# Learning what PqqD favors in a binder, one variant at a time

The target is the pyrroloquinoline quinone biosynthesis peptide chaperone PqqD from Alphaproteobacteria.

Target sequence: MTDSAVPRFATGMKFRFDTVRERWVVLGPERLFLPDETAVEVLKLVDGQRSLDDIADALAARFDAPRETIAVDVAAMLRDLAEKGAIRL

Starting binder, a 92-residue minibinder: SYDDKEVKEFAKQNPELVKIYEKIVETGDEELKKERKKVTNVSSLIYLIVKLIKKKGKEFAEELLELIEKNVKQGLAVYIVKNKLKEILKNQ

Here is the predicted structure of the unmutated complex.
């Protein structure tokens, strides 16, 4: 399954480690997203250059996981985050 | 506790994982009890269980891996946690 979309953080959103909360956050002008640890692993690979396929390949290799299973979950997660305004696809 | 509707529904669907989690939490770690209130899905429960194992000991890690393999739908969250559990077992 191939998905050539290239995700990026929406304008004004920053993915950073918040030392007060001791967790990764996606921080924007009027919004704060608190991704879970699974989402954090995906978001670490969102750089405006890697496609959904590239992200799925990297995660499947790193976690010794079936590529197709990872691709489905990555696409669903990033589409949900795009719907919420954190990501652009 | 499982006061939230979402937490109760998750617990109903994943009884084996909840039993393991509850055994570990009964050791009285107050920080972990507070984090339990955020558990609304398999991903967050499994990450909390990994934190508990790192703090309490590793005797349950192999049992947890077996329960995950047998009882939990294998997705990205599960594969990440399985990798963390395998690292714990290998390095210690």

Every structure here is modelled, and every verdict on binding is a prediction calculated from a modelled interface, not a measurement.

## Trial 1: tyrosine for Phe10, methionine for Tyr47, glutamate for Leu76 and Ile80

The parent sequence, meaning the best design so far, is here the starting binder. The first variant carries tyrosine in place of Phe10, methionine in place of Tyr47, and glutamate in place of both Leu76 and Ile80. Phe10 and Tyr47 have no steady contact with the target. Leu76, on the binder's last helix, rests against the target's Thr38, Ile70 and Asp73, and its backbone hydrogen-bonds to Asp73. Ile80, one turn further along, covers the target's Thr38, Glu41 and Phe63.

Together, these substitutions are predicted to be severely damaging, and the parent sequence is kept. The model finds no trustworthy placement for the variant, so there are no new contacts to read. A likely reason is that two negative charges replace greasy side chains on a surface that already holds the acidic Glu41 and Asp73.

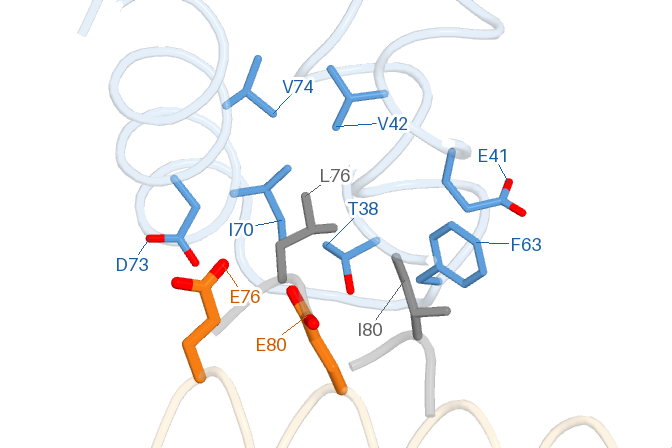
Glutamate in place of Leu76 and Ile80, laid onto the earlier design's pose, with the target's Thr38, Glu41, Val42, Phe63, Ile70, Asp73 and Val74; old side chains are gray, new ones orange and target residues blue. Only one of the repeated predictions is pictured each time, with dashes for its possible hydrogen bonds; the description keeps to bonds found in a majority of the models.

## Trial 2: aspartate for Asn41, histidine for Lys56, serine for Gly75, methionine for Ile80

This variant has aspartate in place of Asn41, histidine in place of Lys56, serine in place of Gly75 and methionine in place of Ile80. In the parent sequence, Asn41 and Lys56 make no steady contact. Gly75, in the loop before the last helix, just grazes the target's Thr69 and Asp73, while Ile80 touches Thr38, Glu41 and Phe63.

The set is predicted to strengthen binding, and all four substitutions are carried forward. Met80 keeps its contact with the target's Phe63 but not those with Thr38 and Glu41. Ser75 grazes the same two residues as before, and His56 still touches nothing. Asp41 now sits near the target's Glu37, a pairing of like charges that would not be expected to help. The contacts therefore don't explain the gain, and it can't be assigned to any one substitution.

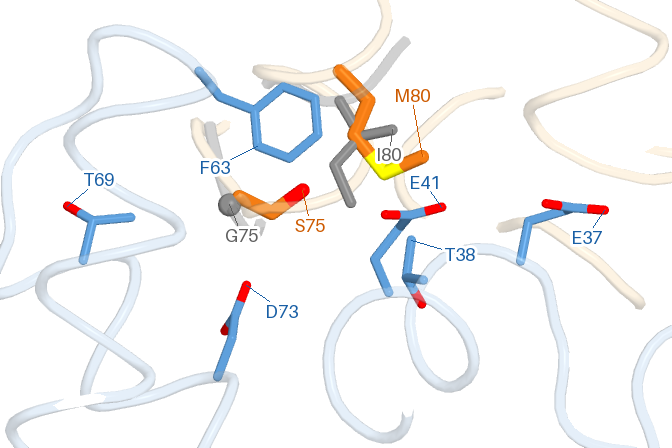
Methionine in place of Ile80 and serine in place of Gly75, with the target's Glu37, Thr38, Glu41, Phe63, Thr69 and Asp73.

## Trial 3: tyrosine for Gln74, isoleucine for Met80

Here tyrosine stands in place of Gln74 and isoleucine in place of Met80, which restores the starting residue at position 80. Gln74 lies in the loop before the last helix and only skims the target's Thr69. Met80 rests on the target's Phe63.

The pair is predicted to weaken binding greatly, so the parent sequence stands. Yet Ile80 touches both Thr38 and Phe63 of the target, and Tyr74 still skims Thr69. Nearby, the binder's Asp41 moves from Glu37 to Asp36, and the side chain of Ser43 hydrogen-bonds to the backbone of Glu37. Nothing in these contacts accounts for so large a drop.

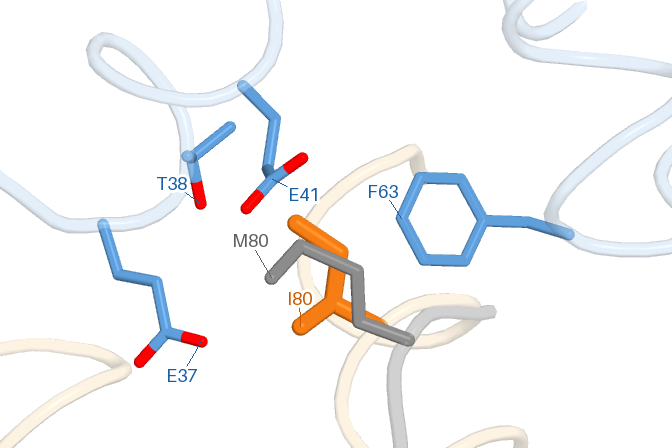
Isoleucine in place of Met80, with the target's Glu37, Thr38, Glu41 and Phe63.

## Trial 4: asparagine for Gln74, glutamate for Leu76

The variant has asparagine in place of Gln74 and glutamate in place of Leu76. Gln74 has its slight contact with the target's Thr69. Leu76 now reaches Thr38, Phe63, Ile70 and Asp73, and keeps its backbone hydrogen bond to Asp73.

This is predicted to be badly damaging, and the parent sequence is retained. Again the model can't settle the binder on the target. Glutamate probably fits poorly here because its charge replaces an apolar side chain beside the target's own Asp73, though the change at position 74 came along with it.

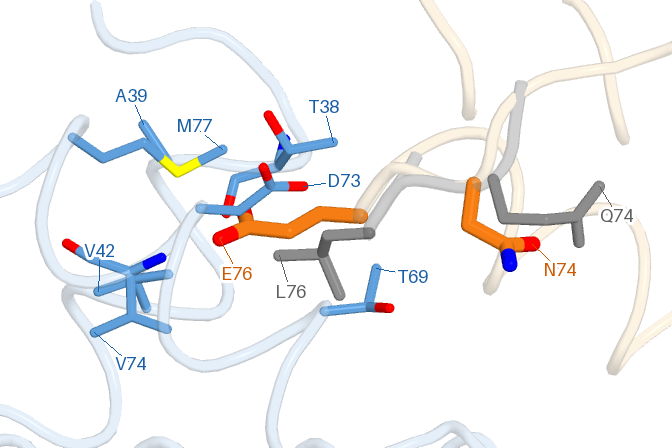
Glutamate in place of Leu76 and asparagine in place of Gln74, laid onto the earlier design's pose, with the target's Thr38, Ala39, Val42, Thr69, Asp73, Val74 and Met77.

## Trial 5: arginine for Gln74, glutamate for Lys86

Arginine replaces Gln74 and glutamate replaces Lys86. Gln74 skims the target's Thr69, and Lys86, further down the last helix, lightly touches the target's Asp64.

The substitutions are predicted to weaken binding, though less drastically than those of the previous trial. The parent sequence remains. Arg74 makes the same slight contact as glutamine did, whereas Glu86 brings a negative charge close to the negative Asp64. That repulsion may contribute to the loss, but the two changes weren't tested apart.

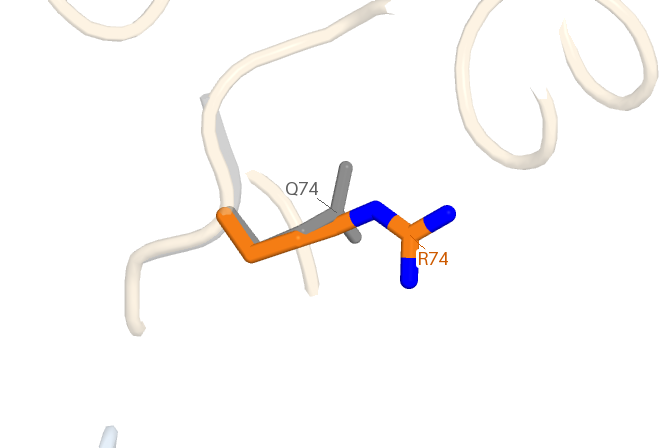
Arginine in place of Gln74; no target residue is close enough to be drawn.

## Trial 6: histidine for Ser43, tryptophan for Met80

Histidine takes the place of Ser43, and tryptophan that of Met80. Ser43, at the start of the binder's fourth helix, lies against the target's Glu37. Met80 lies against Phe63.

A large loss of binding is predicted, and neither substitution is kept. On paper the contacts look richer: His43 adds a hydrogen bond to Glu37, and Trp80 touches both Glu37 and Phe63. Only the close approach of Asp41 to Glu37 disappears. The contacts don't explain the result; the bulk of tryptophan may be hard to accommodate, but that remains a guess.

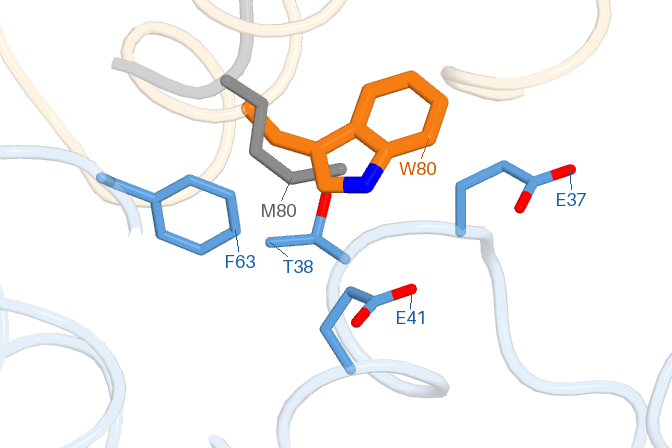
Tryptophan in place of Met80, with the target's Glu37, Thr38, Glu41 and Phe63.

## Trial 7: isoleucine for Val42, serine for Asn83

This variant has isoleucine in place of Val42 and serine in place of Asn83. Val42, beside Ser43, slightly touches the target's Glu37 and Thr38. Asn83, on the last helix, leans on Phe63.

The two together are predicted to be advantageous, and both join the parent sequence. Ile42 now lies against Glu37, and its backbone hydrogen-bonds to that residue. Ser83 keeps the contact with Phe63 despite being smaller. The extra carbon of isoleucine may help it cover the target, but the share of each substitution is unknown.

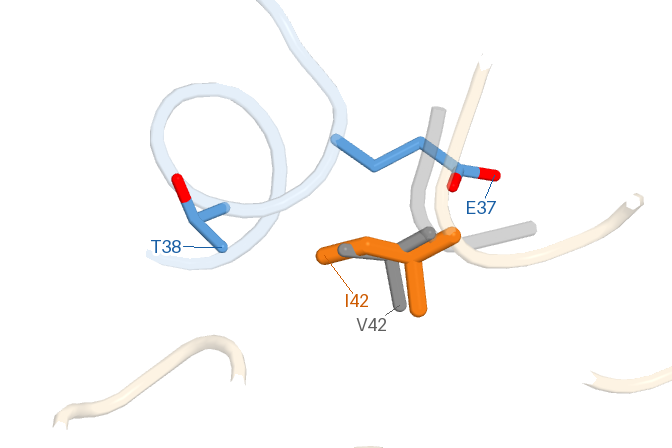
Isoleucine in place of Val42, with the target's Glu37 and Thr38.

## Trial 8: glycine for Ser43, tyrosine for Leu76

Glycine replaces Ser43 and tyrosine replaces Leu76. In the current parent sequence, Ser43 hydrogen-bonds to the target's Glu37 through both its backbone and its side chain. Leu76 touches Thr38, Phe63, Ile70 and Asp73, with its backbone bonded to Asp73.

The variant is predicted to bind much more weakly, so the parent sequence is unchanged. Tyr76 actually touches more of the target, adding Val42, Leu59 and Met77, and its side chain hydrogen-bonds to the backbone of Thr38. The losses lie around Glu37: Gly43 merely grazes it, Asp41 no longer contacts it, and the backbone bond from Ile42 is gone. Glycine has no side chain with which to replace serine's hydrogen bond, which may be part of the cost.

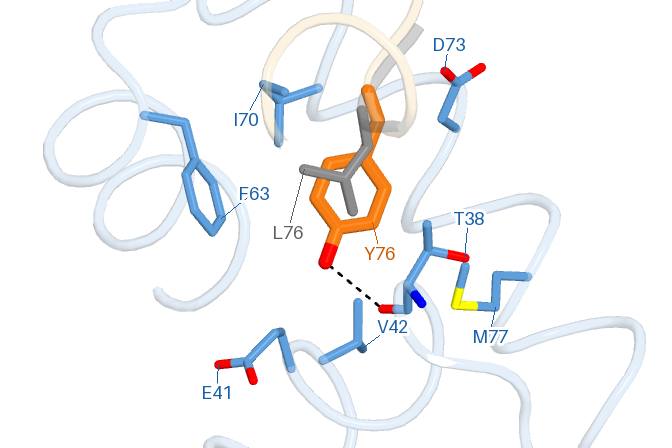
Tyrosine in place of Leu76, with the target's Thr38, Glu41, Val42, Phe63, Ile70, Asp73 and Met77.

## Trial 9: glycine for Asp41, threonine for Ser43, methionine for Ala77, alanine for Met80

Four substitutions arrive together: glycine in place of Asp41, threonine in place of Ser43, methionine in place of Ala77 and alanine in place of Met80. Asp41 lies against the target's Glu37 despite the matching charge, and Ser43 makes its two hydrogen bonds there. Ala77 grazes Thr38, and Met80 covers Thr38, Glu41 and Phe63.

Binding is predicted to weaken greatly, and the parent sequence is kept. Gly41 and Thr43 have no steady contact, and Ile42 loses its hold on Glu37, though the binder's Lys84 gains a salt bridge with that residue. Met77 still only grazes Thr38. Ala80 touches Phe63 alone, probably because its side chain is too short to cover the rest.

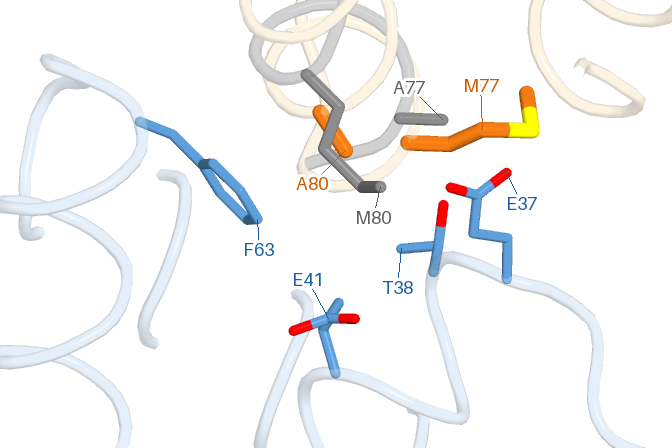
Alanine in place of Met80 and methionine in place of Ala77, with the target's Glu37, Thr38, Glu41 and Phe63.

## Trial 10: alanine for Leu76, valine for Ala77

Alanine stands in place of Leu76, and valine in place of Ala77. Leu76 has its familiar contacts with the target's Thr38, Phe63, Ile70 and Asp73; Ala77 grazes Thr38.

This pair is predicted to be severely damaging, and the parent sequence stays. The modelled pose is too uncertain to interpret. Alanine offers much less apolar surface than leucine, a plausible cause, although Val77 may also matter.

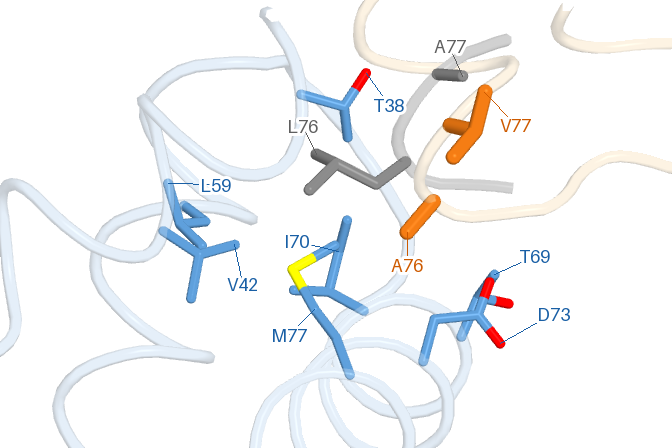
Alanine in place of Leu76 and valine in place of Ala77, with the target's Thr38, Val42, Leu59, Thr69, Ile70, Asp73 and Met77.

## Trial 11: arginine for Asn14, glycine for Ser75

Arginine replaces Asn14, a loop residue near the binder's first helix with no steady target contact. Glycine replaces Ser75, returning that position to its starting residue; Ser75 grazes the target's Thr69 and Asp73.

The variant is predicted to strengthen binding, and both substitutions are carried forward. Arg14 forms a salt bridge with Asp36, lies against it, and hydrogen-bonds to Thr38. The side chain of Asp41 also gains a hydrogen bond to the backbone of Glu37. Gly75 touches just what serine did. The new pairing of opposite charges at Asp36 is the likeliest source of the gain, though it wasn't tested alone.

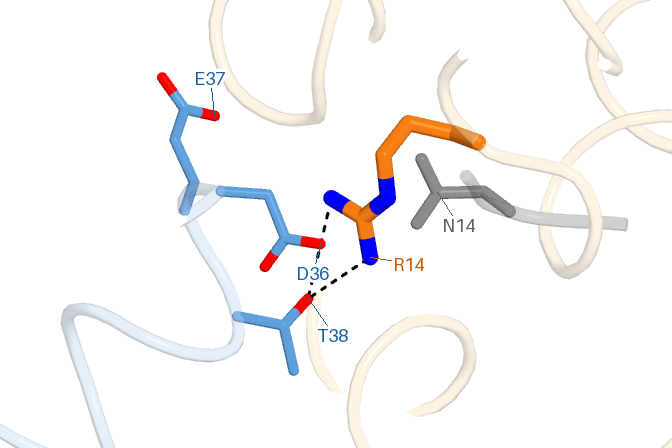
Arginine in place of Asn14, with the target's Asp36, Glu37 and Thr38.

## Trial 12: tyrosine for Arg14 and Met80, glutamate for Leu76 and Tyr79

Tyrosine replaces Arg14 and Met80, while glutamate replaces Leu76 and Tyr79. Arg14 holds the target's Asp36 and Thr38. Leu76 now touches Leu59 as well as Thr38, Phe63, Ile70 and Asp73. Tyr79 lies on Ala65 and Pro66, and Met80 on Thr38, Glu41 and Phe63.

The combination is predicted to be highly damaging, leaving the parent sequence in place. No dependable pose emerges. Swapping two largely apolar contacts for negative charges is a reasonable suspect, but four changes at once hide their separate effects.

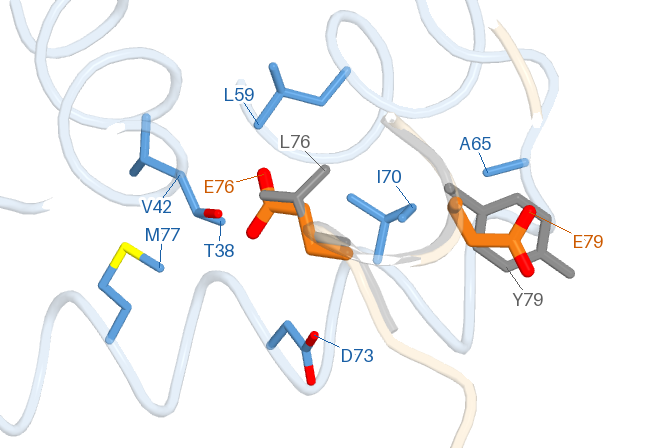
Glutamate in place of Leu76 and Tyr79, laid onto the earlier design's pose, with the target's Thr38, Val42, Leu59, Ala65, Ile70, Asp73 and Met77.

## Trial 13: lysine for Arg14, glutamate for Ser43, phenylalanine for Gly75, valine for Leu76

The variant has lysine in place of Arg14, glutamate in place of Ser43, phenylalanine in place of Gly75 and valine in place of Leu76. The old residues respectively hold Asp36 and Thr38, hydrogen-bond to Glu37, graze Thr69 and Asp73, and fill the patch around Ile70 and Phe63.

Binding is predicted to fall sharply, and the parent sequence survives. The variant has no reliable modelled position. Glu43 would put a negative charge where serine met the negative Glu37, which could contribute. Lysine's positive charge at position 14 is not enough to rescue the set.

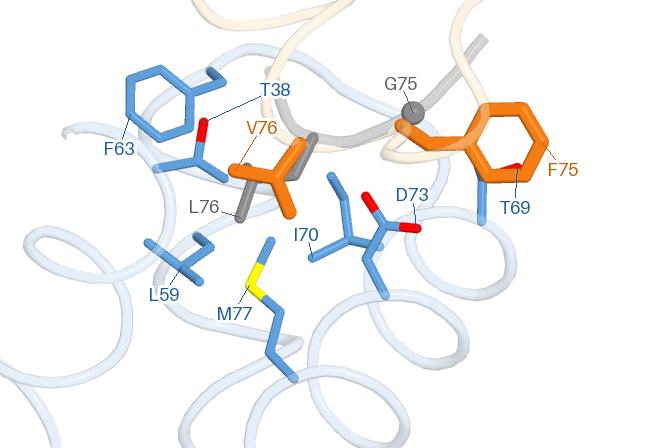
Valine in place of Leu76 and phenylalanine in place of Gly75, with the target's Thr38, Leu59, Phe63, Thr69, Ile70, Asp73 and Met77.

## Trial 14: valine for Ile42, tyrosine for Lys51, lysine for Gly75, isoleucine for Ala77

Valine replaces Ile42, tyrosine Lys51, lysine Gly75 and isoleucine Ala77. Ile42 bonds to the target's Glu37 through its backbone, Lys51 touches nothing, Gly75 grazes Thr69 and Asp73, and Ala77 rests on Thr38.

The set is predicted to weaken binding, plainly but not drastically. The parent sequence is kept. Val42 retains the backbone bond and lies against Glu37, Ile77 stays on Thr38, and Lys75 even gains a backbone hydrogen bond to Asp73. Tyr51 remains without contact. Elsewhere, Arg14 loses its salt bridge with Asp36 and its bond to Thr38, and Asp41 loses its bond to the backbone of Glu37. Those lost polar links fit the decline, whichever substitution caused them.

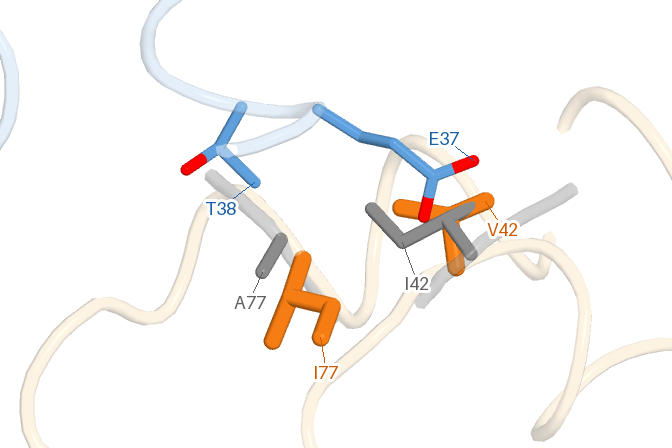
Valine in place of Ile42 and isoleucine in place of Ala77, with the target's Glu37 and Thr38.

## Trial 15: serine for Arg14 and Asp41, phenylalanine for Leu76, tryptophan for Tyr79

Serine replaces both Arg14 and Asp41, phenylalanine replaces Leu76 and tryptophan replaces Tyr79. Arg14 and Asp41 anchor the region of the target's Asp36 and Glu37; Leu76 and Tyr79 cover the patch from Thr38 to Pro66 and Asp73.

A large weakening is predicted, and the parent sequence holds. Trp79 keeps Ala65 and Pro66 and adds Thr69 and Ile70. Phe76 gains Val42 and Met77 but loses Asp73, including the backbone hydrogen bond. Ser14 touches nothing, and Ser41 barely reaches Glu37. Serine has no charge to pair with Asp36, so that loss may outweigh the added aromatic contact.

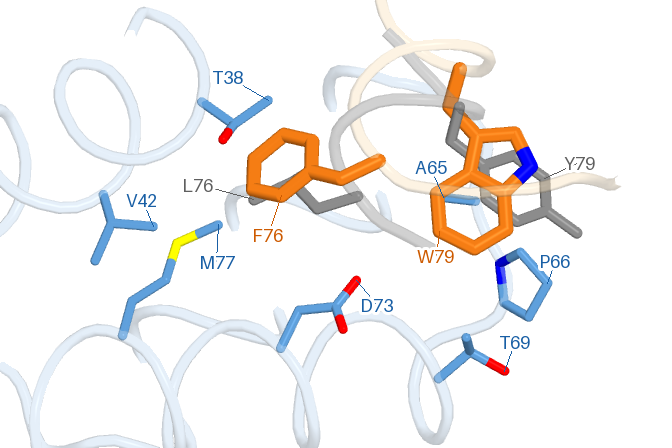
Phenylalanine in place of Leu76 and tryptophan in place of Tyr79, with the target's Thr38, Val42, Ala65, Pro66, Thr69, Asp73 and Met77.

## Trial 16: phenylalanine for Leu76, isoleucine for Tyr79

Phenylalanine again takes the place of Leu76, now with isoleucine in place of Tyr79. Leu76 touches Thr38, Leu59, Phe63, Ile70 and Asp73; Tyr79 lies on Ala65 and Pro66.

The pair is predicted to be strongly damaging, so the parent sequence continues. Phe76 reproduces every leucine contact, including the backbone bond. Ile79 touches Phe63 and Ala65 but no longer Pro66. At a distance, Arg14 loses its salt bridge and its bond to Thr38, and Asp41 its bond to Glu37. The loss of these polar links may matter more than anything visible at position 76.

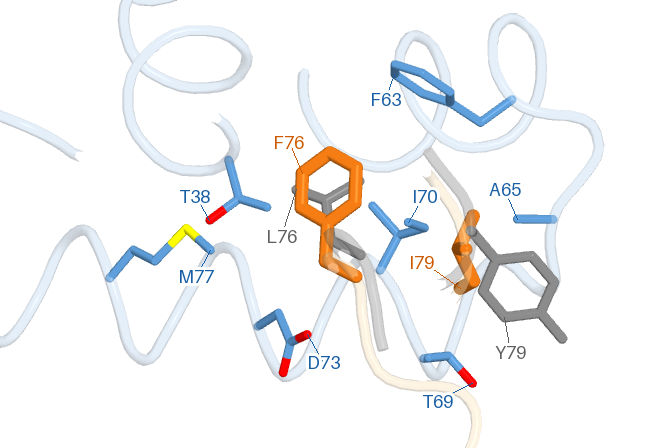
Phenylalanine in place of Leu76 and isoleucine in place of Tyr79, with the target's Thr38, Phe63, Ala65, Thr69, Ile70, Asp73 and Met77.

## Trial 17: valine for Leu76, serine for Ala77, tryptophan for Tyr79, alanine for Lys86

Valine replaces Leu76, serine Ala77, tryptophan Tyr79 and alanine Lys86. The first three old residues cover the target's Ile70 patch, Thr38, and the Ala65–Pro66 loop; Lys86 skims Asp64.

Binding is predicted to weaken greatly, and the parent sequence is unchanged. The binder can't be placed with confidence. Valine's smaller side chain may leave part of leucine's patch uncovered, but the other three changes can't be excluded.

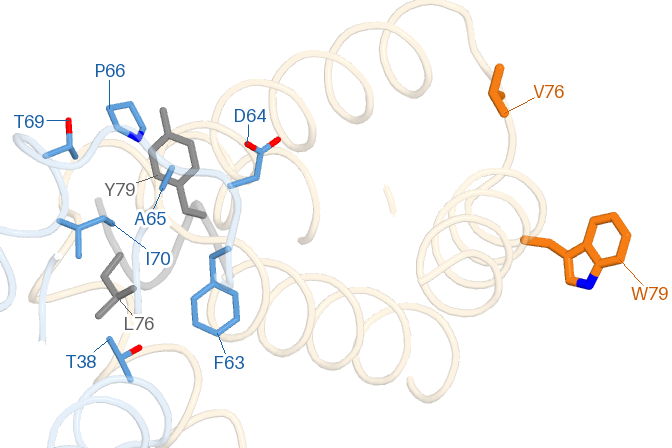
Tryptophan in place of Tyr79 and valine in place of Leu76, laid onto the earlier design's pose, with the target's Thr38, Phe63, Asp64, Ala65, Pro66, Thr69 and Ile70.

## Trial 18: tyrosine for Arg14, lysine for Arg36, leucine for Ser43, phenylalanine for Met80

Tyrosine replaces Arg14, lysine Arg36, leucine Ser43 and phenylalanine Met80. Arg14 pairs with Asp36, Arg36 has no steady contact, Ser43 hydrogen-bonds to Glu37, and Met80 covers Thr38, Glu41 and Phe63.

The result is predicted to be severely damaging, and the parent sequence is not replaced. No clear pose is available. Tyrosine and leucine lack the charge and the hydrogen-bonding group, respectively, of the side chains they replace, which may explain part of the loss.

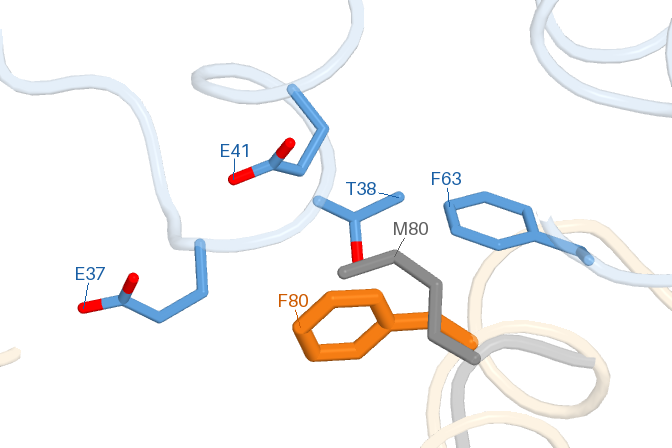
Phenylalanine in place of Met80, with the target's Glu37, Thr38, Glu41 and Phe63.

## The best design and what this target wants

The best design is the variant from trial 11, predicted to bind far more strongly than the starting binder. It differs by Arg14, Asp41, Ile42, His56, Met80 and Ser83.

Final binder sequence: SYDDKEVKEFAKQRPELVKIYEKIVETGDEELKKERKKVTDISSLIYLIVKLIKKHGKEFAEELLELIEKNVKQGLAVYMVKSKLKEILKNQ

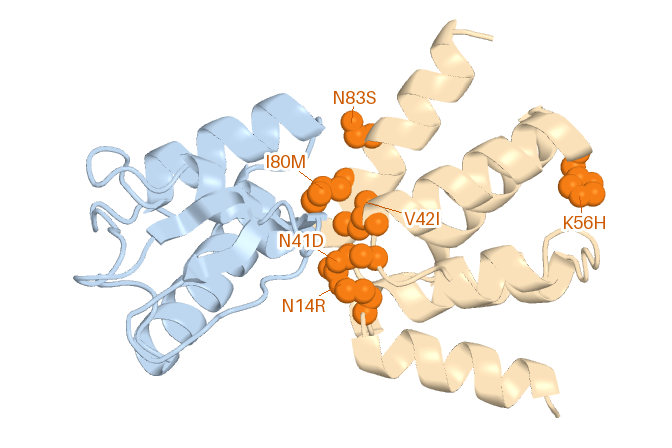
The whole final complex, with the target pale blue, the binder pale orange and the side chains that differ from the start shown as orange spheres.

The predictions favor an apolar ridge on the binder's last helix. Leucine at position 76 is the best choice seen, against the target's Thr38, Leu59, Phe63, Ile70 and Asp73. Glutamate, alanine, valine, phenylalanine and tyrosine all appear in much weaker variants, always with other changes. Methionine is favored at position 80, near Phe63; alanine, isoleucine, the aromatic residues and glutamate all accompany large losses. Tyrosine suits position 79, over Ala65 and Pro66, and small alanine suits position 77.

At the other edge, the target is acidic. Arginine at position 14 pairs with Asp36, and neither lysine, serine nor tyrosine is seen to replace it successfully. Ser43 and the backbone of Ile42 hydrogen-bond to Glu37. Asp41 is a caution against simple charge rules: it sits near Glu37, yet belongs to the best design, perhaps helped by its bond to the Glu37 backbone.

The predictions advise against placing acids on the apolar ridge or near Asp64, and against judging a variant by its number of contacts, since several with more contacts fare worse. Most substitutions were tested in groups, so these are preferences to test singly, not settled rules.